Student: The target is a DUF302 domain-containing protein from the Bacteroidota/Chlorobiota group: MKYYINKIVNTDIETATNKITAELQKEGFGIVTQFDVHKALKEKMDLDFRPYRILGACNPPFALKSINAEDKIGTFLPCNVMLQEENGKTEIAIINPVAMMQSVENEEMKAIANEIALKLNSALSKV

The starting minibinder is: GEPPLTEDEFRIEFDNEFEQYKESGLVKESEKKRLLDEMLDIYYKKGGKMTLDELYDEFYKVVAQ

The predicted pose of the binder on its target:
């Protein structure tokens, strides 16, 4: 079991971001954060780095269910999506909530994580 | 819209989708034959006219039940 699922698409990072954002939205996830790692590395370290983007995706009903089931689960939220551009293609990777639950002794939270994982897999497949 | 998958294309795309779900821990290798048979039944009930997007939707439904 991997801590992520991933797909490589033959587009730039902006096009890939738009596509995964749209597919996540169909599953009830909104993008609440964006962090461009390469821009921060350039600004803070004067380092040239490949385009590398982290999106935070939130599905509010699932976030509420999760926090009610396991109050410290917010350390795993929001669901992170990573995009990186290399060799004219973009890789999209999404957190695997099932893998994250291996350290969580809570069957209700594991069931919620399974439902979230189903929706994230569905979204990624359609990119 | 999208063109329907041939059976050969369907089997390839099923394998890809199954592998993604398996890597995330949502399905086991031991379920692959049963899931394929169930998905093939749906494919033929549609007269071999299932699109890729329809494959994704049906796979989700079969796994989520």
């Amino acid at each position: 079991m991997k801590y992520y699922i991933n797909k490589i698409v033959n587009t730039d990072i902006e096009t890939a971001t738009n596509k995964i954002t749209a597919e996540l939205q169909k599953e009830g996830f909104g993008i609440v954060t964006q962090f461009d790692v390469h821009k921060a590395l350039k600004e803070k370290m004067d380092l040239d780095f490949r385009p590398y983007r982290i999106l935070g995706a939130c599905n509010p009903p699932f976030a509420l269910k999760s926090i009610n089931a396991e109050d410290k689960i917010g350390t795993f939220l929001p669901c992170n999506v990573m995009l990186q551009e290399e060799n004219g293609k973009t890789e999209i990777a999404i957190i695997n909530p099932v893998a994250m639950m291996q350290s969580v002794e809570n069957e209700e939270m594991k069931a919620i994580a399974n439902e979230i994982a189903l929706k994230l897999n569905s979204a990624l497949s359609k990119v | 819209g999208e063109p329907p998958l041939t059976e050969d294309e369907f089997r390839i795309e099923f394998d890809n989708e199954f592998e993604q779900y398996k890597e995330s821990g949502l399905v086991k290798e031991s379920e692959k034959k049963r899931l394929l048979d169930e998905m093939l039944d749906i494919y033929y009930k549609k007269g071999g006219k299932m699109t890729l997007d329809e494959l994704y939707d049906e796979f989700y439904k079969v796994v989520a039940q």

Tutor: Every structure and binding outcome here is a computed prediction, with nothing measured in an assay.

Student: Binder Glu17 hydrogen-bonds to target Ser125, Ser24 to target Asn96 and Asn121, and Asp57 forms a salt bridge with target Lys126. Does Glu17→Leu + Ser24→Glu + Asp57→Phe improve binding?

Tutor: No, predicted binding is far worse, and the mutant cannot be placed reliably. Leucine and phenylalanine cannot make those polar bonds, and glutamate may crowd the serine's spot.

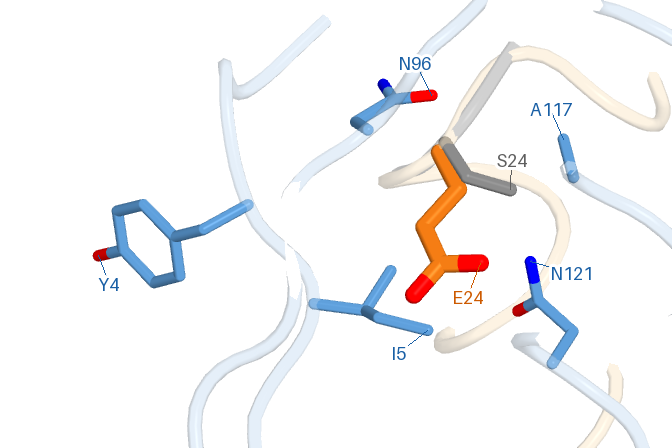
Ser24→Glu, overlaid on the earlier pose near target Asn96 and Asn121, with the old side chain gray, the new orange and target residues blue. Each close-up shows one of several predicted models, with close polar atoms joined by dashes; the text counts only contacts that most of the models share.

Student: Binder Gln20 hydrogen-bonds to target Asn121 and Ser125, Leu26 nestles against target Asn114, Ala117, Leu118 and Asn121, and Tyr56 against target Ser125 and Lys126. True or false: Gln20→His + Leu26→Ala + Tyr56→Asn would outperform the start.

Tutor: False, it is predicted to underperform badly, with no dependable pose. Shrinking two side chains probably costs buried surface.

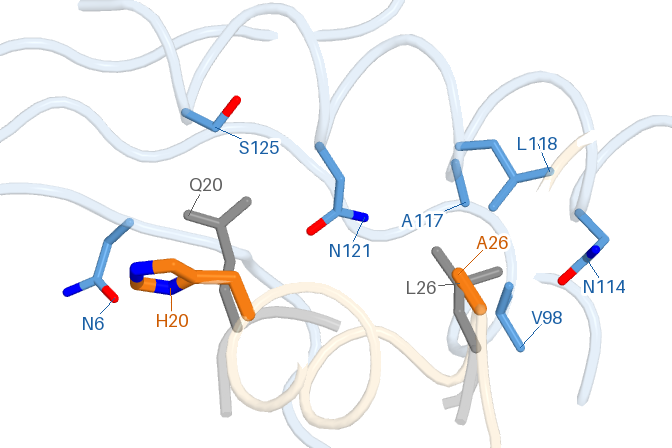
Leu26→Ala and Gln20→His near target Leu118, Asn121 and Ser125.

Student: Binder Tyr21 rests on target Leu118 and Asn121. What is expected of Gln20→Ile + Tyr21→Met + Asp57→Glu, which also alters the partners of target Ser125 and Lys126?

Tutor: Probably greatly diminished binding, with the placement uncertain. Position 57 keeps its charge, so added length or the other mutations may be responsible.

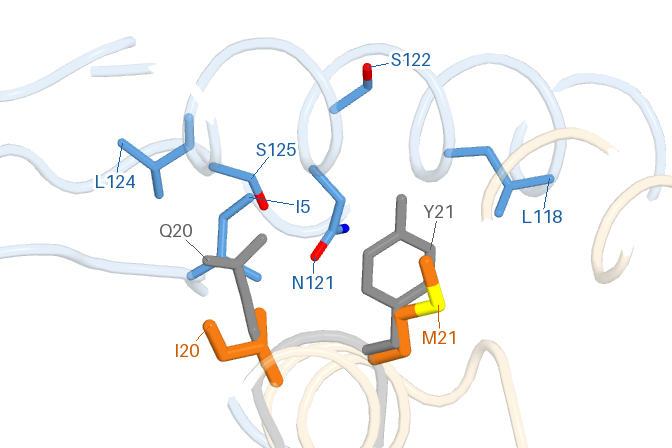
Gln20→Ile and Tyr21→Met near target Ile5, Leu118 and Asn121.

Student: Binder Glu23 holds target Lys2 by a backbone hydrogen bond and a salt bridge, Gly25 grazes target Met1, and Val63 meets target Leu118. How should Glu23→Ser + Gly25→Val + Val63→Tyr compare?

Tutor: Likely severely impaired, with no convincing pose. Serine lacks the charge, and valine may strain a loop that relies on glycine's flexibility.

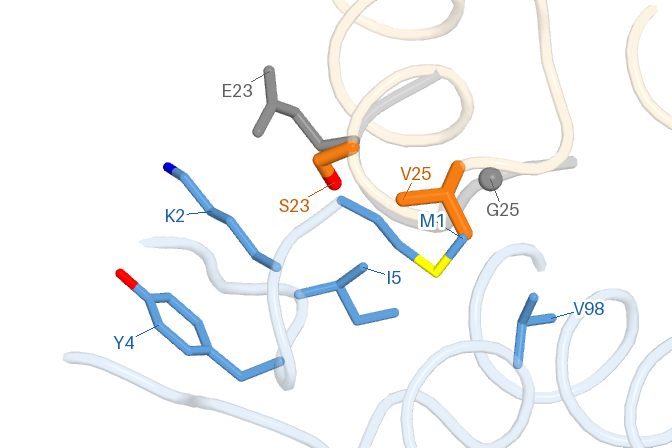
Glu23→Ser and Gly25→Val, overlaid on the earlier pose near target Met1 and Lys2.

Student: Is Glu17→Asp + Glu23→Arg + Asp57→Pro, changing the partners of target Ser125, Lys2 and Lys126, worse than the start?

Tutor: Yes, far worse in the prediction, and its position is unresolved. Arginine could repel target Lys2, while proline removes an acid and may disrupt the binder's third helix.

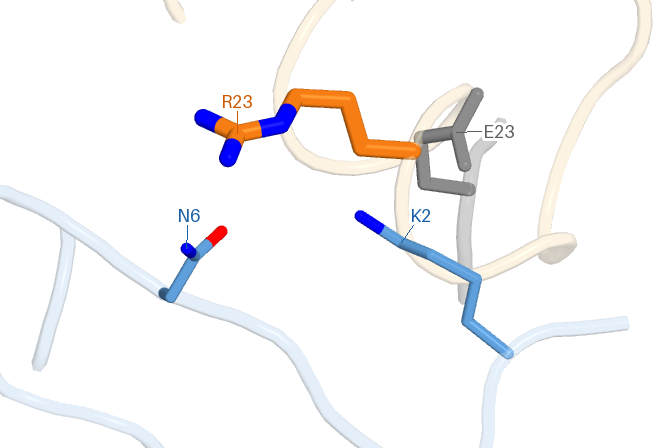
Glu23→Arg near target Lys2 and Asn6.

Student: Does Glu17→Thr + Ser24→Leu + Gly25→Leu, at the contacts with target Ser125, Asn96, Asn121 and Met1, improve binding?

Tutor: No, computed binding falls sharply, with no settled pose. Two leucines may be too bulky where the binder's first helix ends.

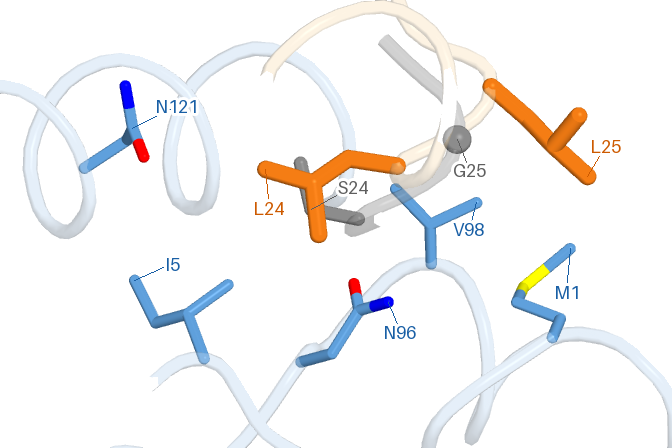
Ser24→Leu and Gly25→Leu near target Met1, Asn96 and Asn121.

Student: True or false: Glu17→Lys + Tyr21→Trp + Leu26→Met, facing the target's helix from Asn114 to Ser125, would outperform the start.

Tutor: False, it is expected to do much worse, and no trustworthy complex emerges. Charge reversal or altered shape could explain it. The start remains the working design.

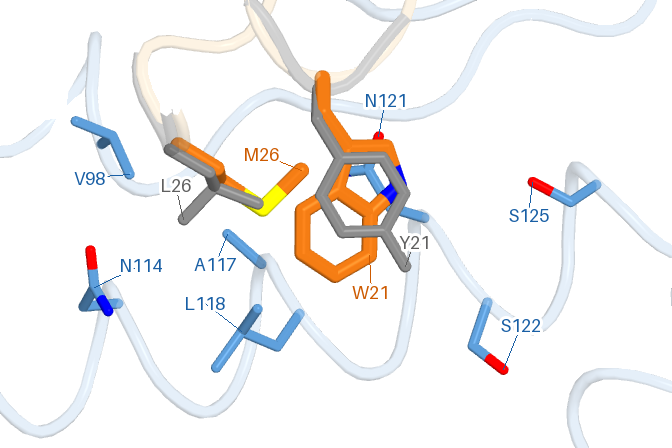
Leu26→Met and Tyr21→Trp, overlaid on the earlier pose near target Leu118 and Asn121.

Student: Binder Tyr60 lies against target Leu118, Lys119 and Ser122. What is expected of Gln20→Met + Tyr56→Phe + Tyr60→Arg, which also changes residues touching target Asn121, Ser125 and Lys126?

Tutor: Probably improved binding, so this becomes the working design. Met20 trades hydrogen bonds for packing against target Ile5, Asn121 and Ser125, and Phe56 keeps the tyrosine's contacts. Arg60 gains a salt bridge to target Glu27, despite the like charge of target Lys119 nearby. The nonpolar contact and the charge pair may both help, but their shares can't be separated.

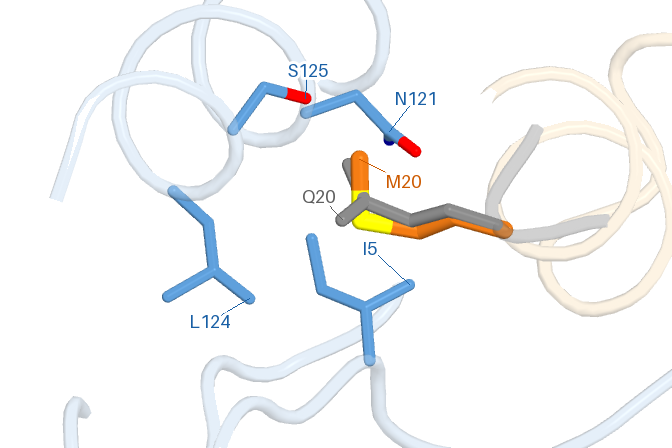
Gln20→Met near target Ile5, Asn121, Leu124 and Ser125.

Student: Binder Glu17 bonds to target Ser125, Arg60 pairs with target Glu27, and Ser30 has no stable contact. How should Glu17→Thr + Ser30→Asp + Arg60→Tyr compare with the working design?

Tutor: Likely heavily impaired. Thr17 and Asp30 make no lasting contact, and Met20 leaves target Ile5. Tyr60 and Tyr21 regain target Leu118, which apparently cannot offset the lost hydrogen bond and salt bridge.

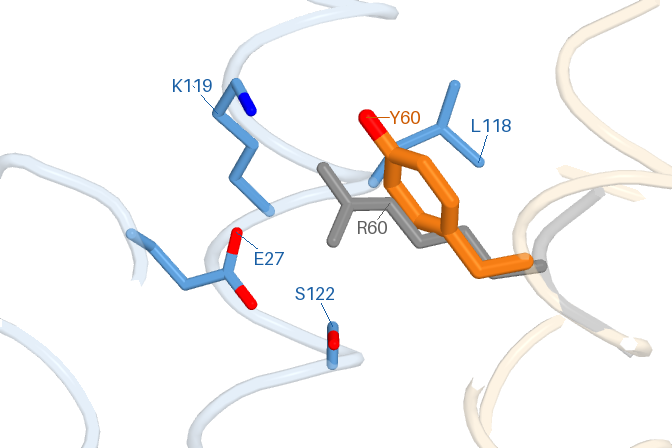
Arg60→Tyr near target Glu27, Leu118, Lys119 and Ser122.

Student: Binder Glu23 grips target Lys2, while Lys33 and Met50 have no regular partner. Is Glu23→Asp + Lys33→Pro + Met50→Val worse than the working design?

Tutor: No, it is predicted to be better, and all three mutations carry forward. Asp23 keeps the backbone bond and salt bridge, Pro33 and Val50 stay off the target, and Met20 loses target Ser125. The contacts don't explain the gain.

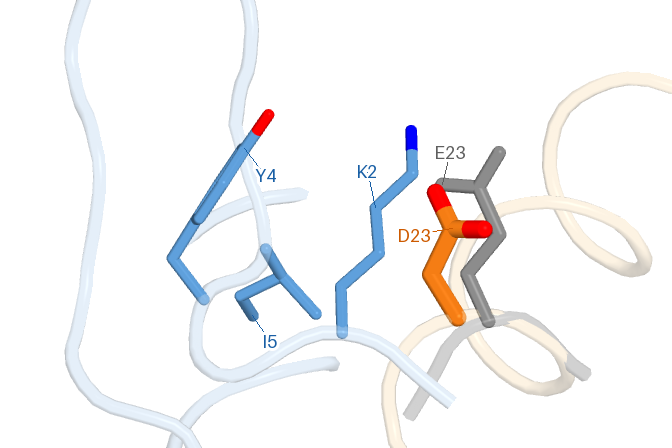
Glu23→Asp near target Lys2, Tyr4 and Ile5.

Student: Binder Tyr21 touches target Asn121, Asp23 pairs with target Lys2, and Arg60 bonds to target Glu27 and Ser122. Does Tyr21→His + Asp23→Trp + Arg60→Thr improve binding?

Tutor: No, modelled binding is far worse. Trp23 spreads over target Lys2, Tyr4 and Ile5 and adds a hydrogen bond, but His21 and Thr60 only skim the surface, and Met20 loses target Leu124. Extra packing seems a poor exchange for the salt bridges at 23 and 60.

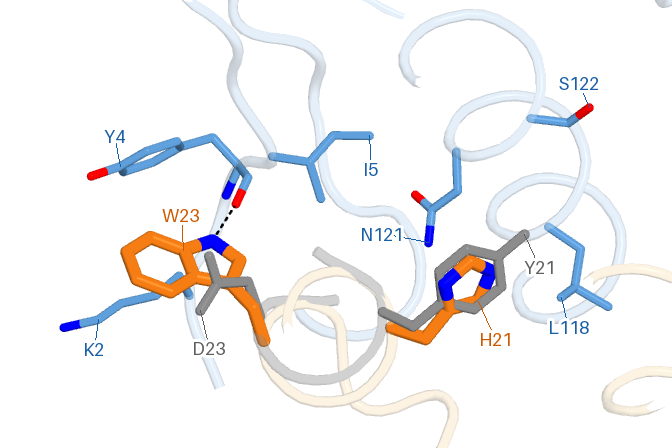
Asp23→Trp and Tyr21→His near target Lys2, Tyr4, Ile5 and Asn121.

Student: Binder Asp53 brushes target Lys126, while Leu52 and Val62 make no consistent contact. True or false: Leu52→Ala + Asp53→Asn + Val62→Leu would outperform the working design.

Tutor: True, it is predicted to, and it takes over as the working design. Asn53 settles against target Lys126, while Ala52 and Leu62 stay clear. That closer fit may help, as might changes within the binder's third helix.

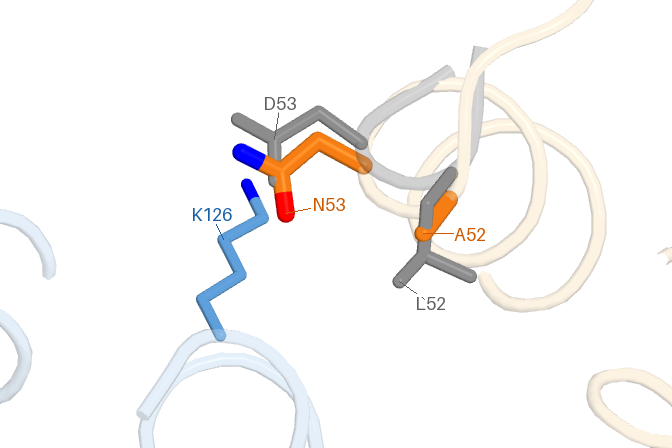
Asp53→Asn and Leu52→Ala with target Lys126.

Student: Binder Leu26 covers target Asn114, Ala117 and Leu118, Phe56 meets target Ser125, and Asp57 pairs with target Lys126. What is expected of Leu26→Gln + Phe56→Tyr + Asp57→Glu?

Tutor: Probably much weaker binding, with no reliable placement. A polar glutamine may suit that largely nonpolar patch poorly.

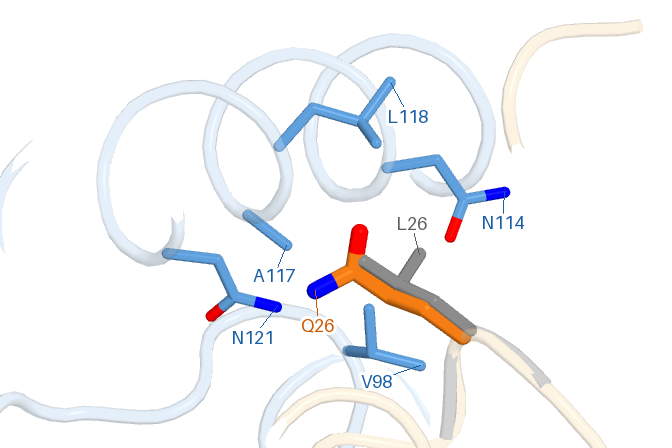
Leu26→Gln, overlaid on the earlier pose near target Asn114, Ala117 and Leu118.

Student: Binder Ser24 bonds to target Asn96 and Asn121. How should Ser24→Ala + Phe56→Leu + Arg60→Gln compare, given that it also changes the partners of target Ser125 and Glu27?

Tutor: Likely strongly impaired. Ala24 keeps the backbone bond to target Asn96 but loses target Asn121, Gln60 makes only glancing contact, and Leu26 slips off target Asn114. Leu56 still reaches target Ser125, so the missing polar bonds are likelier causes.

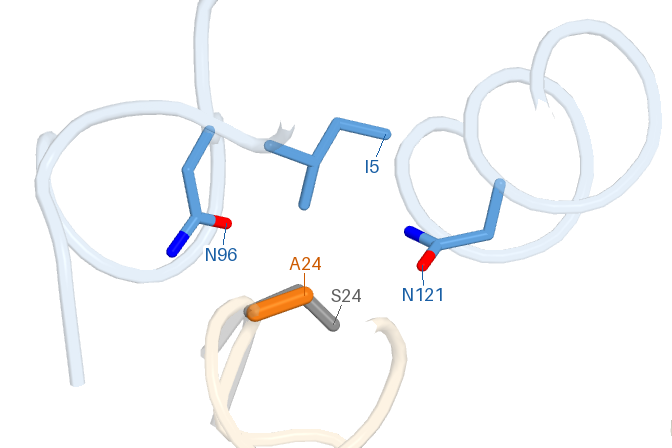
Ser24→Ala near target Ile5, Asn96 and Asn121.

Student: Is Leu26→Val + Phe56→Tyr + Arg60→Tyr, at the contacts with target Asn114 to Leu118, Ser125 and Glu27, worse than the working design?

Tutor: Yes, it is predicted to be worse. Val26 reaches only target Leu118. Both tyrosines lie against the target's helix, but the bridge to target Glu27 is gone, and that loss and valine's shorter reach probably matter.

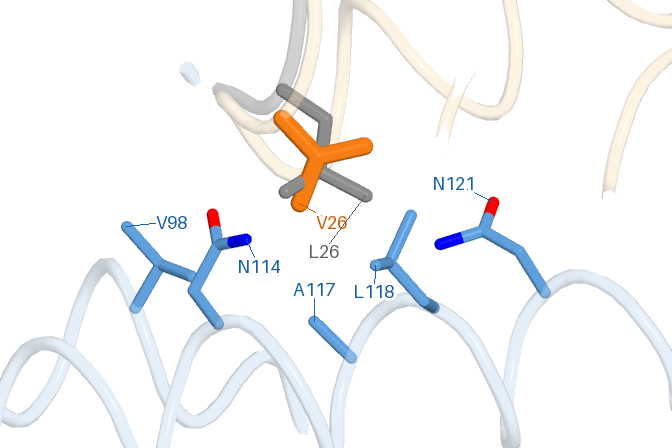
Leu26→Val near target Asn114, Ala117 and Leu118.

Student: Binder Tyr21 touches target Asn121, and Asp23 and Asp57 pair with target Lys2 and Lys126. Does Tyr21→Lys + Asp23→Ser + Asp57→Ser improve binding?

Tutor: No, predicted binding is far worse. Ser23 keeps just the backbone bond, and Lys21 and Ser57 scarcely reach their partners. Removing acids and adding a positive charge presumably suits this lysine-bearing surface badly.

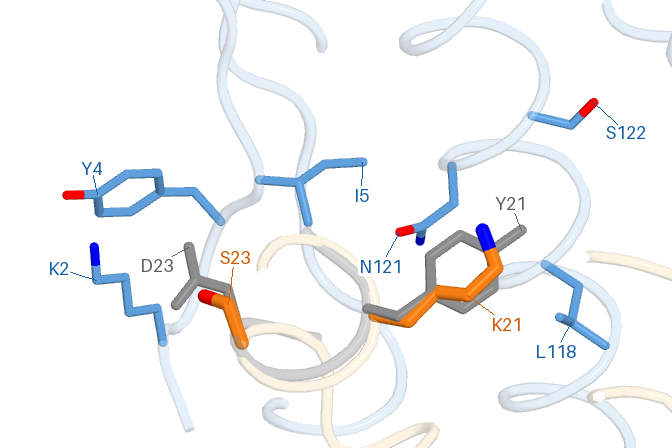
Asp23→Ser and Tyr21→Lys near target Lys2 and Asn121.

Student: Binder Met20 sits against target Ile5, Asn121 and Leu124, Leu26 against target Leu118 and its neighbors, and Arg60 pairs with target Glu27. True or false: Met20→Leu + Leu26→Pro + Arg60→His would outperform the working design.

Tutor: False, it is expected to fall far short, with no credible pose. Branched leucine may fit less well than flexible methionine, proline may distort the loop, and histidine is shorter than arginine and mostly uncharged.

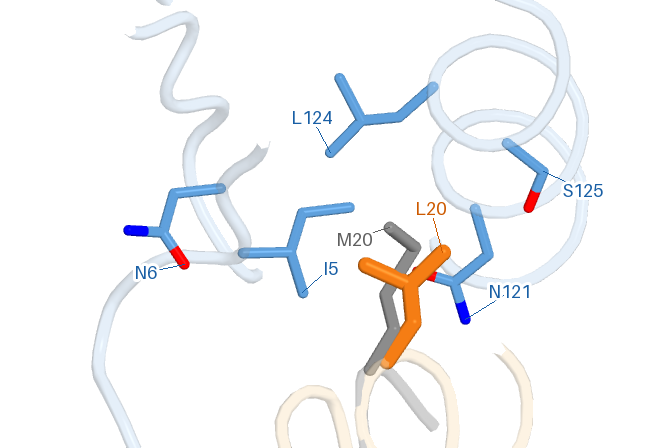
Met20→Leu near target Ile5, Asn121 and Leu124.

Student: Which design is best overall?

Tutor: The working design, combining Gln20→Met + Tyr56→Phe + Tyr60→Arg, Glu23→Asp + Lys33→Pro + Met50→Val and Leu52→Ala + Asp53→Asn + Val62→Leu. It is predicted to bind far better than the start, with a confidently modelled interface.

Its sequence is: GEPPLTEDEFRIEFDNEFEMYKDSGLVKESEKPRLLDEMLDIYYKKGGKVTANELFDEFRKLVAQ

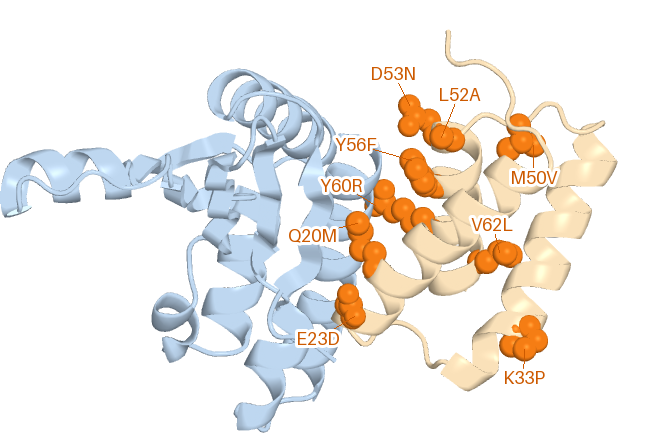
The final complex, with the target pale blue, the binder pale orange and side chains that differ from the start as orange spheres.

Student: What does this target want from a binder?

Tutor: Mutations came in threes, so each preference is an inference. The predictions favor complementary charges: aspartates at binder positions 23 and 57 for target Lys2 and Lys126, and arginine at 60 for target Glu27.

They favor nonpolar side chains of the right shape: binder Met20 against target Ile5 and Leu124, Leu26 against target Ala117 and Leu118, and Phe56 against target Ser125. Binder Glu17 and the small Ser24 supply hydrogen bonds to target Ser125 and Asn121, while Tyr21 rests on target Asn121 and Asn53 on target Lys126.

They disfavor trading salt bridges for bulk, placing a positive charge opposite target Lys2, crowding binder positions 24 and 25, and making Leu26 smaller or polar.